# An antibody Fv against a bacterial zinc-ribbon protein

The surface this antibody covered was mostly loop: a cluster of cysteines and glycines, with a tryptophan, a valine and several charged side chains close by. It belonged to a transposase zinc-ribbon domain-containing protein from bacteria.

Target sequence: MSLVRENLLSRLNYTPYCGGECCKVMPRTSFNGSQFQCSSCGWVSRFEPEFIETYISRQEQLRKEQE

Starting antibody: VH: EVQLVESGGGLVQPGGSLRLSCAASGFPFSKFNMNWVRQAPGKGLEWVGEILNKAYSSTTHYAESVKGRFTISRDDSKNSLYLQMNSLKTEDTAVYYCARLGSGAYLINGKYINDAPWGQGTTVTVSS VL: DIVMTQTPLSLSVTPGQPASISCKSSQSVVRGFGYTHLNWVLQKPGQSPQRLIYEVSDRDSGVPDRFSGSGSGTDFTLKISRVEAEDVGVYYCMQQLGDTTFGQGTKLEIK

Structure prediction before any mutation:
Amino acid sequence: MSLVRENLLSRLNYTPYCGGECCKVMPRTSFNGSQFQCSSCGWVSRFEPEFIETYISRQEQLRKEQE
Amino acid sequence: EVQLVESGGGLVQPGGSLRLSCAASGFPFSKFNMNWVRQAPGKGLEWVGEILNKAYSSTTHYAESVKGRFTISRDDSKNSLYLQMNSLKTEDTAVYYCARLGSGAYLINGKYINDAPWGQGTTVTVSS
Amino acid sequence: DIVMTQTPLSLSVTPGQPASISCKSSQSVVRGFGYTHLNWVLQKPGQSPQRLIYEVSDRDSGVPDRFSGSGSGTDFTLKISRVEAEDVGVYYCMQQLGDTTFGQGTKLEIK
Repeated sequence: MSLVRENLLSRLNYTPYCGGECCKVMPRTSFNGSQFQCSSCGWVSRFEPEFIETYISRQEQLRKEQE
Repeated sequence: EVQLVESGGGLVQPGGSLRLSCAASGFPFSKFNMNWVRQAPGKGLEWVGEILNKAYSSTTHYAESVKGRFTISRDDSKNSLYLQMNSLKTEDTAVYYCARLGSGAYLINGKYINDAPWGQGTTVTVSS
Repeated sequence: DIVMTQTPLSLSVTPGQPASISCKSSQSVVRGFGYTHLNWVLQKPGQSPQRLIYEVSDRDSGVPDRFSGSGSGTDFTLKISRVEAEDVGVYYCMQQLGDTTFGQGTKLEIK
């Protein structure tokens, strides 16, 4: 599993940097409910739906652990 | 229904100038970087340069072989891309393509965009 | 500049047989922590180039599943599991991490 995928599943509110070729800086993306999207250029990630389901579950678990 | 249509090619003498145009339709042109790519007869593809989208102030970058002689510009109100070619050389003889060379997918105004269209090309011949 | 090197430059294949094209970049073409700016483009005889595969392995719409891309870092491969007559043309790898660069092209012909 890549370092990005590990961080996505282990760090609360972690998002990947924009992967779009038109962003010359690497802003963080936001989760839009199904993928990670760059507000600067519109680039959107393409993680497997199953991985996204795991991400959602892990983020919920991590939120509860912070409480 | 995405289209890129180049025009303005022709025969020109060495040292001359020529301006190419590319008319874009079917996508939010101002949101994308645009590229010129050329192909000399019997040769491979050569990137000429790019112009970034409006959010990056339409900054341009050029291949070393054309730097200082070619200028890329865009008019987002007309969905148009331009290539001004000056001090032309015989080695500039090629088919010139307008292309959106995106890598990956984009979601813009609720529209999912993941294609990478190329135009049909316009031919520039630099010859005495 | 990121140099893209393709091998072979020419390939002659009997219909129905597999084909494999290698592309090596002079440095990593990965942006951030996992986005690889490596595409494959096909130019059929008399036509404009068209993208076949983006982000290493994702097929464009309408591209048959006999085309597959793989690789990571600096080493990439395009495979055609069963070559057909319509597959003739020149295949280019390209990167967009820096200023766009293309490989030299691989001409695919039918024997």

Every structure and binding effect described here was computed, and none was measured. Numbering runs sequentially along each chain rather than by an antibody scheme. Antibody residues are marked heavy or light, and all others belong to the target. Each step was compared with the current lead, the best design up to that point.

## Heavy CDR3 and the target loops

We begin with heavy L107Y, for which predicted binding was weaker. Heavy Leu107 had rested against target Gln37 and Val44, while its backbone formed hydrogen bonds to Gln37 and to the backbone of Gly42. With tyrosine, the complex could not be modelled reliably. The ring may have fitted that spot less well than a compact, branched side chain.

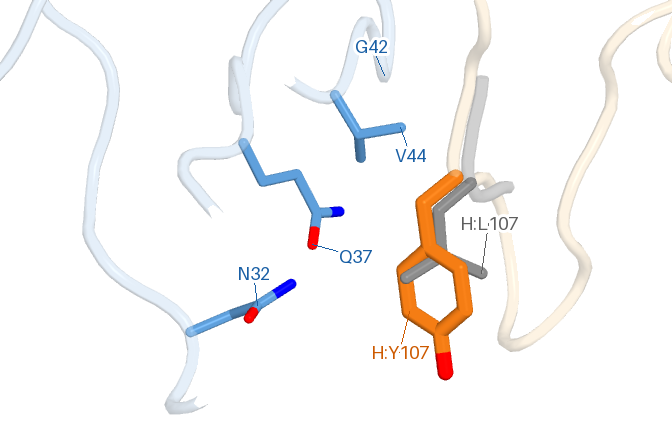
Heavy L107Y is shown near target Gln37, Gly42 and Val44, with the old side chain gray, the new one orange and the target residues blue. These views use one predicted model apiece and draw its polar contacts as dashes; the discussion ignores those that don't recur across predictions.

Lysine at the same position, heavy L107K, also ranked lower than the start. No dependable pose emerged, but a charged, flexible side chain was plausibly a poor substitute for leucine against the nonpolar Val44. Leucine stayed.

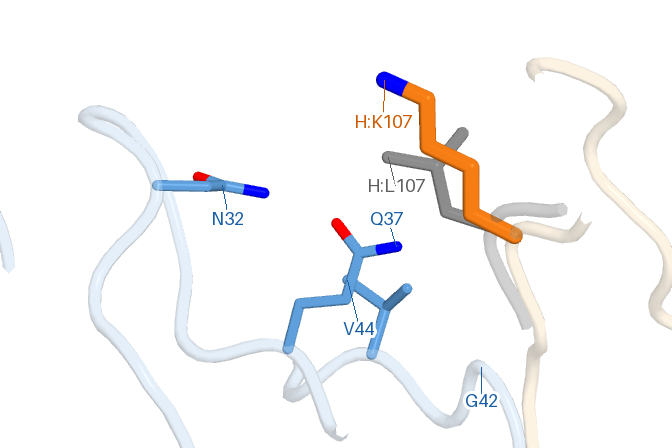
Heavy L107K appears beside target Gln37, Gly42 and Val44.

Earlier in the loop, heavy G102S gave a predicted gain and became the current lead. Glycine and serine both only grazed target Glu21, so the contacts did not explain it. One possibility is that serine, which allows the backbone less freedom, steadied the loop.

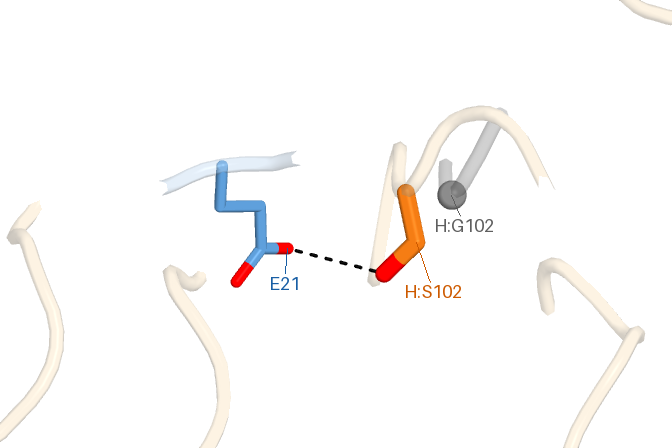
Heavy G102S is shown with target Glu21.

The next step, heavy G104V/Y106W, brought a large predicted loss. Heavy Gly104 had lain just within reach of target Trp43. Heavy Tyr106 had nestled against Cys41, Gly42 and Trp43 and hydrogen-bonded to the backbone of Glu21. The variant could not be placed with confidence. Both mutations added bulk, so crowding was a reasonable guess, though neither could be blamed alone.

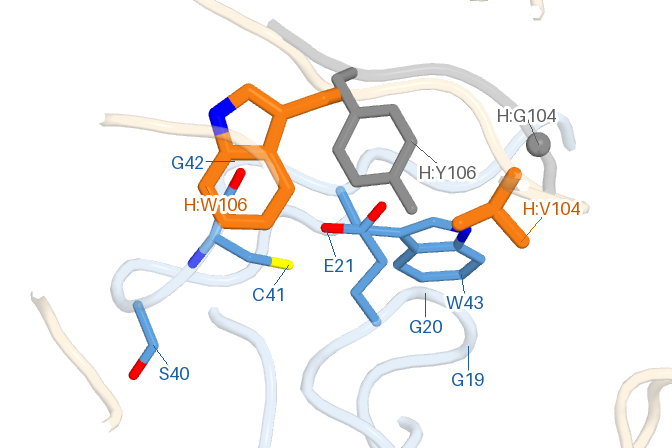
Heavy G104V/Y106W is laid onto the earlier design's pose, near target Glu21, Cys41, Gly42 and Trp43.

## Heavy CDR2 and light CDR1

Heavy Y56D together with light R31G ranked far lower than the current lead. Heavy Tyr56 had only brushed target Cys22, Val25, Pro27 and Ser40, while light Arg31 had leaned on Cys23. The pair removed two large side chains and made the antibody more negative, but without a trustworthy pose the cause stayed open.

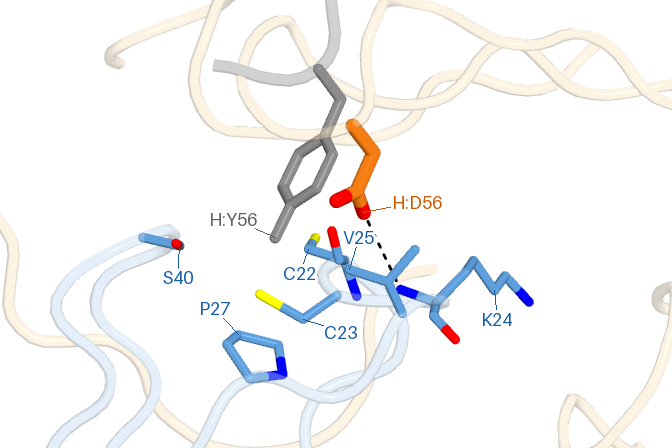
Heavy Y56D is shown near target Cys22, Val25, Pro27 and Ser40.

Light F33M was predicted to be harmless, though no better, and was not kept. Light Phe33 had contacted target Val4 and Tyr17, whereas methionine lay against Leu3 and Val4. One nonpolar contact apparently stood in for another, suggesting that the ring was dispensable.

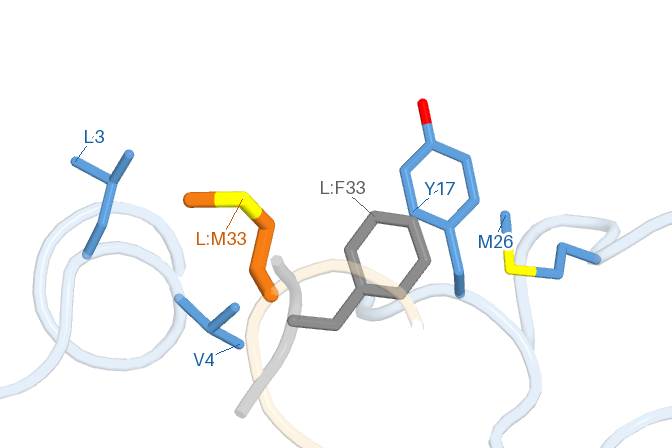
Light F33M appears with target Leu3, Val4 and Tyr17.

## The heavy loops around the target cysteines

Back in CDR3, heavy Y106E/L107W made predicted binding much weaker. The original pair had covered target Cys41 through Val44 and supplied hydrogen bonds to Glu21, Gln37 and Gly42. The variant had no well-defined pose. A charge in place of the ring, a bulkier neighbour, or both may have disrupted that fit.

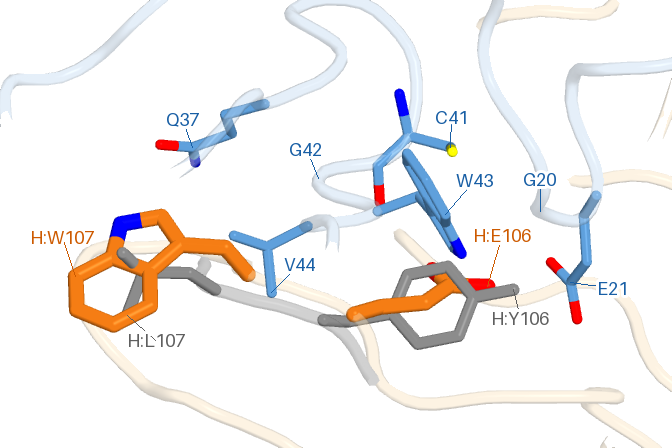
Heavy Y106E/L107W is overlaid on the earlier design's pose, beside target Glu21, Gln37, Gly42 and Trp43.

Heavy F32L/Y56R was expected to hurt. Neither phenylalanine nor leucine at heavy 32, in CDR1, held a steady contact with the target. Arginine at heavy 56 skimmed Cys22, Cys23 and Ser40, as loosely engaged as the tyrosine had been. These contacts offered no clear reason for the loss.

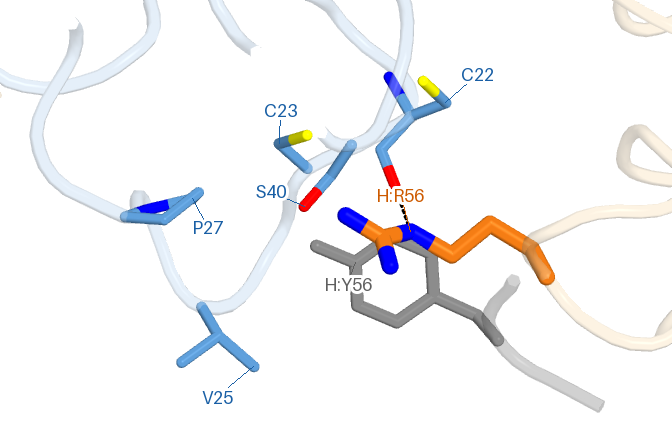
Heavy Y56R is shown near target Cys22, Cys23 and Ser40.

Heavy F32Y added just a hydroxyl group, and the predicted loss was large. Heavy Phe32 had no stable target contact in the current lead, and the variant could not be positioned reliably. The phenylalanine may have supported the antibody's own loops in a way that tyrosine could not, although the contacts did not show this.

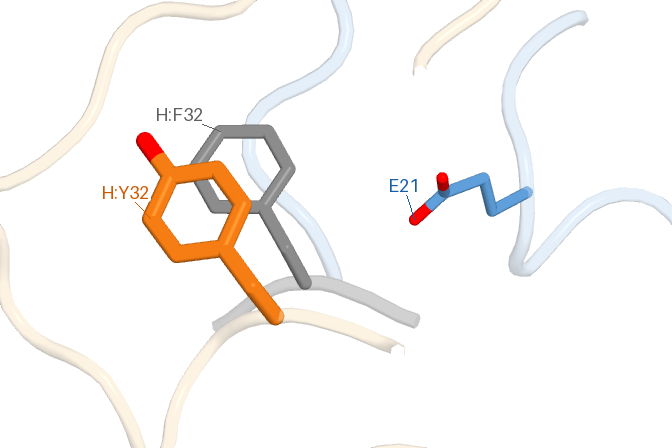
Heavy F32Y appears with target Glu21.

Heavy L107Y came up again, now alongside heavy Ser102, and again ranked lower. This time a pose was available: the backbone kept its hydrogen bonds to target Gln37 and Gly42, and the residue still lay against Gln37, but the packing with Val44 was gone. With the lysine result, this suggested that leucine's fit against the valine mattered.

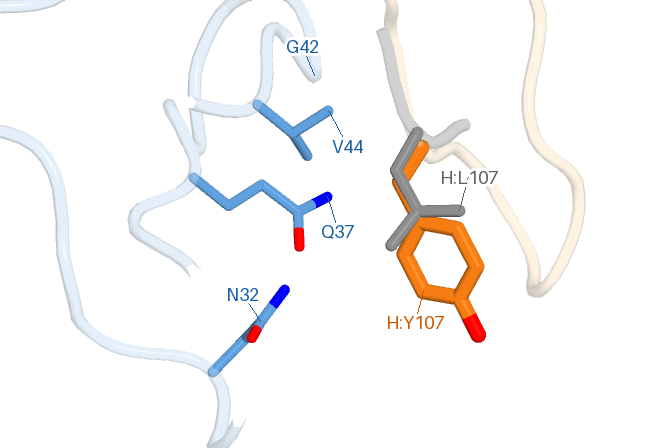
Heavy L107Y is shown with target Asn32, Gln37, Gly42 and Val44.

Three conservative mutations, heavy N53Q/Y106F with light F33Y, were together predicted to be harmful. Heavy Gln53 grazed target Cys41 as the asparagine had, and also Cys22. Light Tyr33 kept Val4 and Tyr17, and light Tyr35 picked up Cys18. Heavy Phe106 retained the ring's packing and added Cys22, but lost the hydrogen bond to the Glu21 backbone. The missing hydroxyl was a likely contributor, though this step did not isolate it.

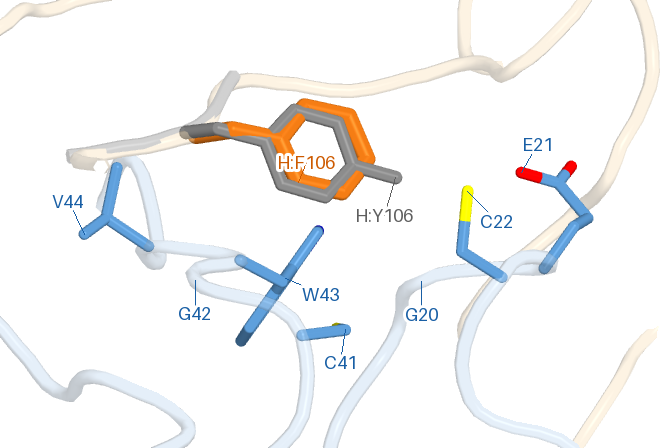
Heavy Y106F sits among target Glu21, Cys22, Cys41, Gly42 and Trp43.

## The stretch from target Trp43 to Arg46

With heavy Y56G/A105Y, predicted binding was stronger, and the variant became the current lead. Glycine gave up the faint contacts of heavy Tyr56. Heavy Tyr105 preserved alanine's backbone hydrogen bond with target Val44 and also reached Arg46, whose long side chain offers a packing surface. Elsewhere, heavy Asn33 gained a hydrogen bond to the Glu21 backbone, heavy Ser102 settled against Glu21, and heavy Tyr106 met Gly20. Covering Arg46 may have helped, but the two mutations could not be separated.

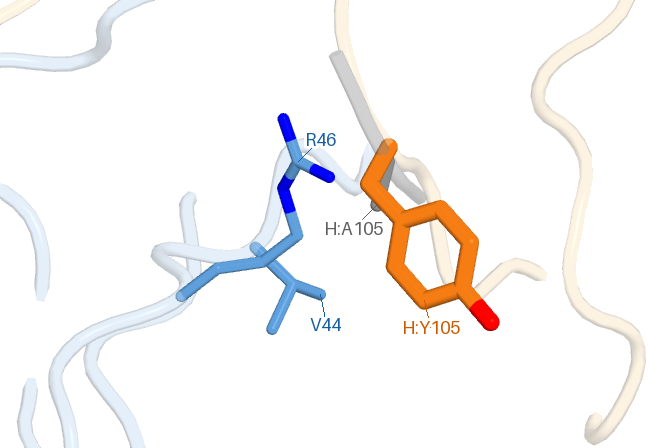
Heavy A105Y is shown beside target Val44 and Arg46.

Heavy Y105L with light F33G/Y35I ranked higher still, and all three were carried forward. Heavy Leu105 kept both the Val44 backbone bond and the Arg46 contact, so neither required a ring. Light Ile35 took over tyrosine's place against Trp43, while light Gly33 lost Tyr17 and scarcely reached Val4.

Nearby, heavy Asn33 traded its hydrogen bonds and packing with Glu21 for contact with Cys22, heavy Leu52 met Lys24, and heavy Glu50 came close to the like-charged Glu21. This mixed set of changes did not reveal the source of the gain.

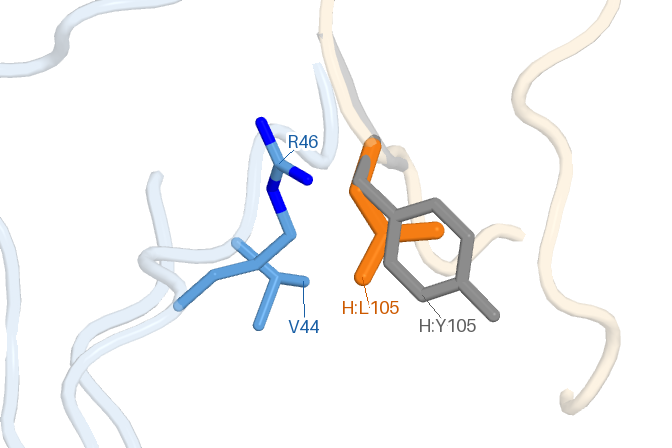
Heavy Y105L appears next to target Val44 and Arg46.

## The loop from target Gly20 to Lys24

Heavy N53P/S102G produced a predicted loss. Proline at heavy 53 sat more firmly against target Cys22 than asparagine had. Glycine at heavy 102 still grazed Glu21 but no longer Cys22. Heavy Tyr106 also lost its packing with Cys22, as did light His37 with Glu21. The result agreed with the earlier preference for serine, although proline may have contributed.

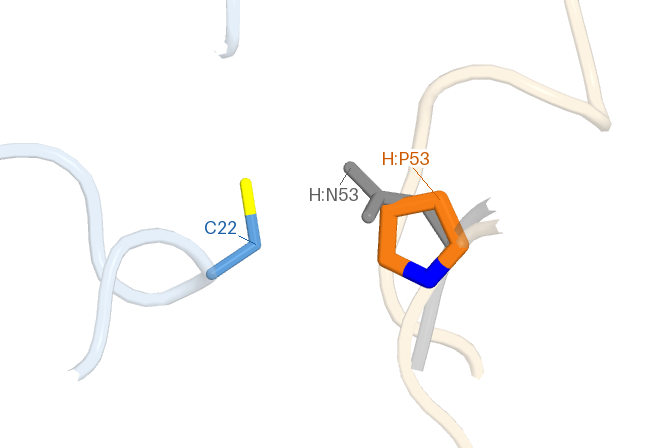
Heavy N53P is shown with target Cys22.

Heavy N53V left predicted binding about the same, and the current lead stood. Asparagine had made only glancing contact with target Cys22 and valine made no lasting contact, so there was probably little to lose.

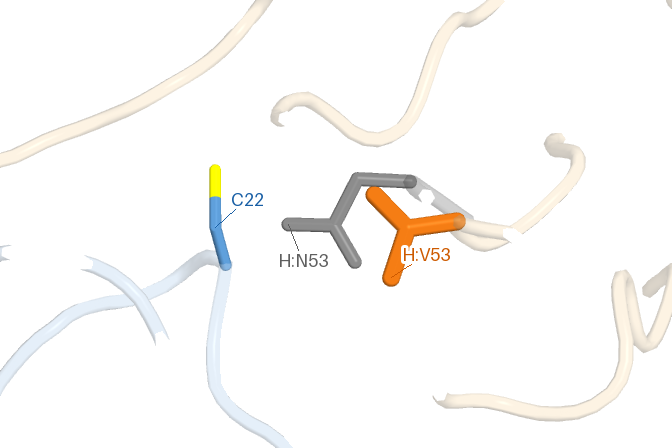
Heavy N53V appears near target Cys22.

Heavy Y106N was expected to hurt badly. In the current lead, this tyrosine touched target Gly20, Cys22, Cys41, Gly42 and Trp43 and hydrogen-bonded to the backbones of Glu21 and Cys22, bridging two target loops. The variant gave no reliable pose. Asparagine can form hydrogen bonds, but presumably lacked the reach and broad face to span that site.

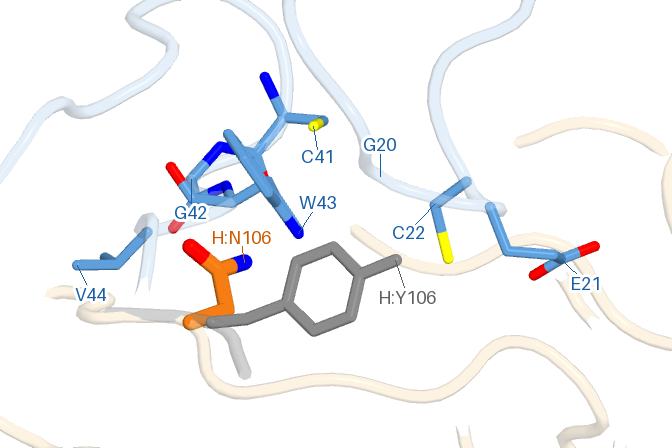
Heavy Y106N is laid onto the earlier design's pose, among target Gly20, Glu21, Cys22, Cys41 and Trp43.

Heavy N33Y/E50Q ranked lower and was set aside. Tyrosine at heavy 33 lay against target Cys22, as asparagine had. Glutamine at heavy 50 removed the like-charge pairing with Glu21, but reduced the salt bridge with Lys24 to a hydrogen bond, and heavy Leu52 lost its contact with that lysine. The hold on Lys24 may have outweighed the repulsion, though the larger residue at heavy 33 could also have been responsible.

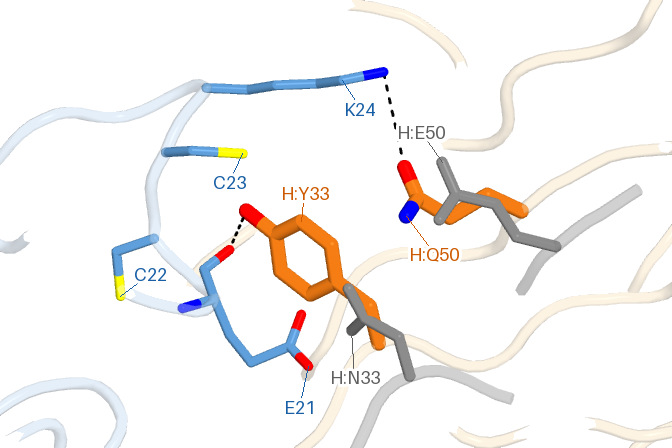
Heavy N33Y/E50Q is shown with target Glu21, Cys22 and Lys24.

## The whole interface

The best design carried heavy Y56G/G102S/A105L and light F33G/Y35I. It ranked far higher than the start, and its interface was predicted with confidence.

Final antibody: VH: EVQLVESGGGLVQPGGSLRLSCAASGFPFSKFNMNWVRQAPGKGLEWVGEILNKAGSSTTHYAESVKGRFTISRDDSKNSLYLQMNSLKTEDTAVYYCARLSSGLYLINGKYINDAPWGQGTTVTVSS VL: DIVMTQTPLSLSVTPGQPASISCKSSQSVVRGGGITHLNWVLQKPGQSPQRLIYEVSDRDSGVPDRFSGSGSGTDFTLKISRVEAEDVGVYYCMQQLGDTTFGQGTKLEIK

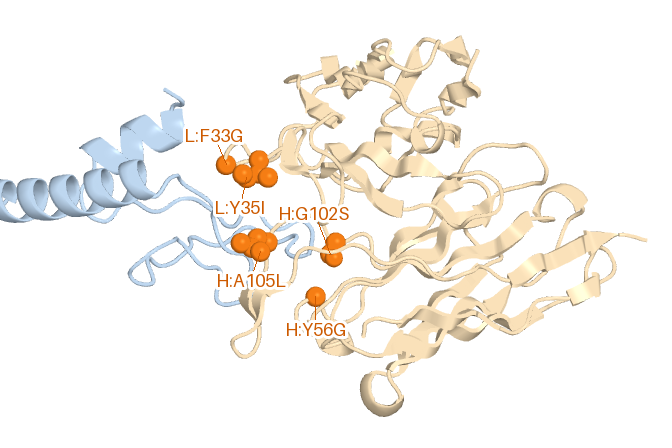
The final complex is shown with the target pale blue, the antibody pale orange and the side chains that differ from the start as orange spheres.

What did this target want from a binder? The predictions favored an interface carried by heavy 105 to 107, with backbone hydrogen bonds to target Val44, Gly42 and Gln37. At heavy 106 they favored tyrosine, with a ring to pack between the loops and a hydroxyl to reach their backbone. At heavy 107 they preferred leucine to tyrosine or lysine. The higher-ranked designs had leucine or tyrosine at heavy 105, large enough to meet Arg46, and serine rather than glycine at heavy 102.

Around that core, the favored design matched the target's charges, with heavy Glu50 facing Lys24 and light Glu55 and light Asp58 facing Arg46. Light Arg31, light His37 and light Gln96 hydrogen-bonded to the loop around Glu21, and light Ile35 covered Trp43. None of these was tested alone.

Large side chains appeared unnecessary at heavy 56 and light 33, and heavy 53 tolerated valine. The predictions argued against replacing heavy Tyr106, heavy Leu107 or heavy Phe32, which lay against Cys22 in the final model. More tentatively, because those mutations came in pairs, they also argued against adding bulk at heavy 104 or removing the charged side chains at heavy 50 and light 31.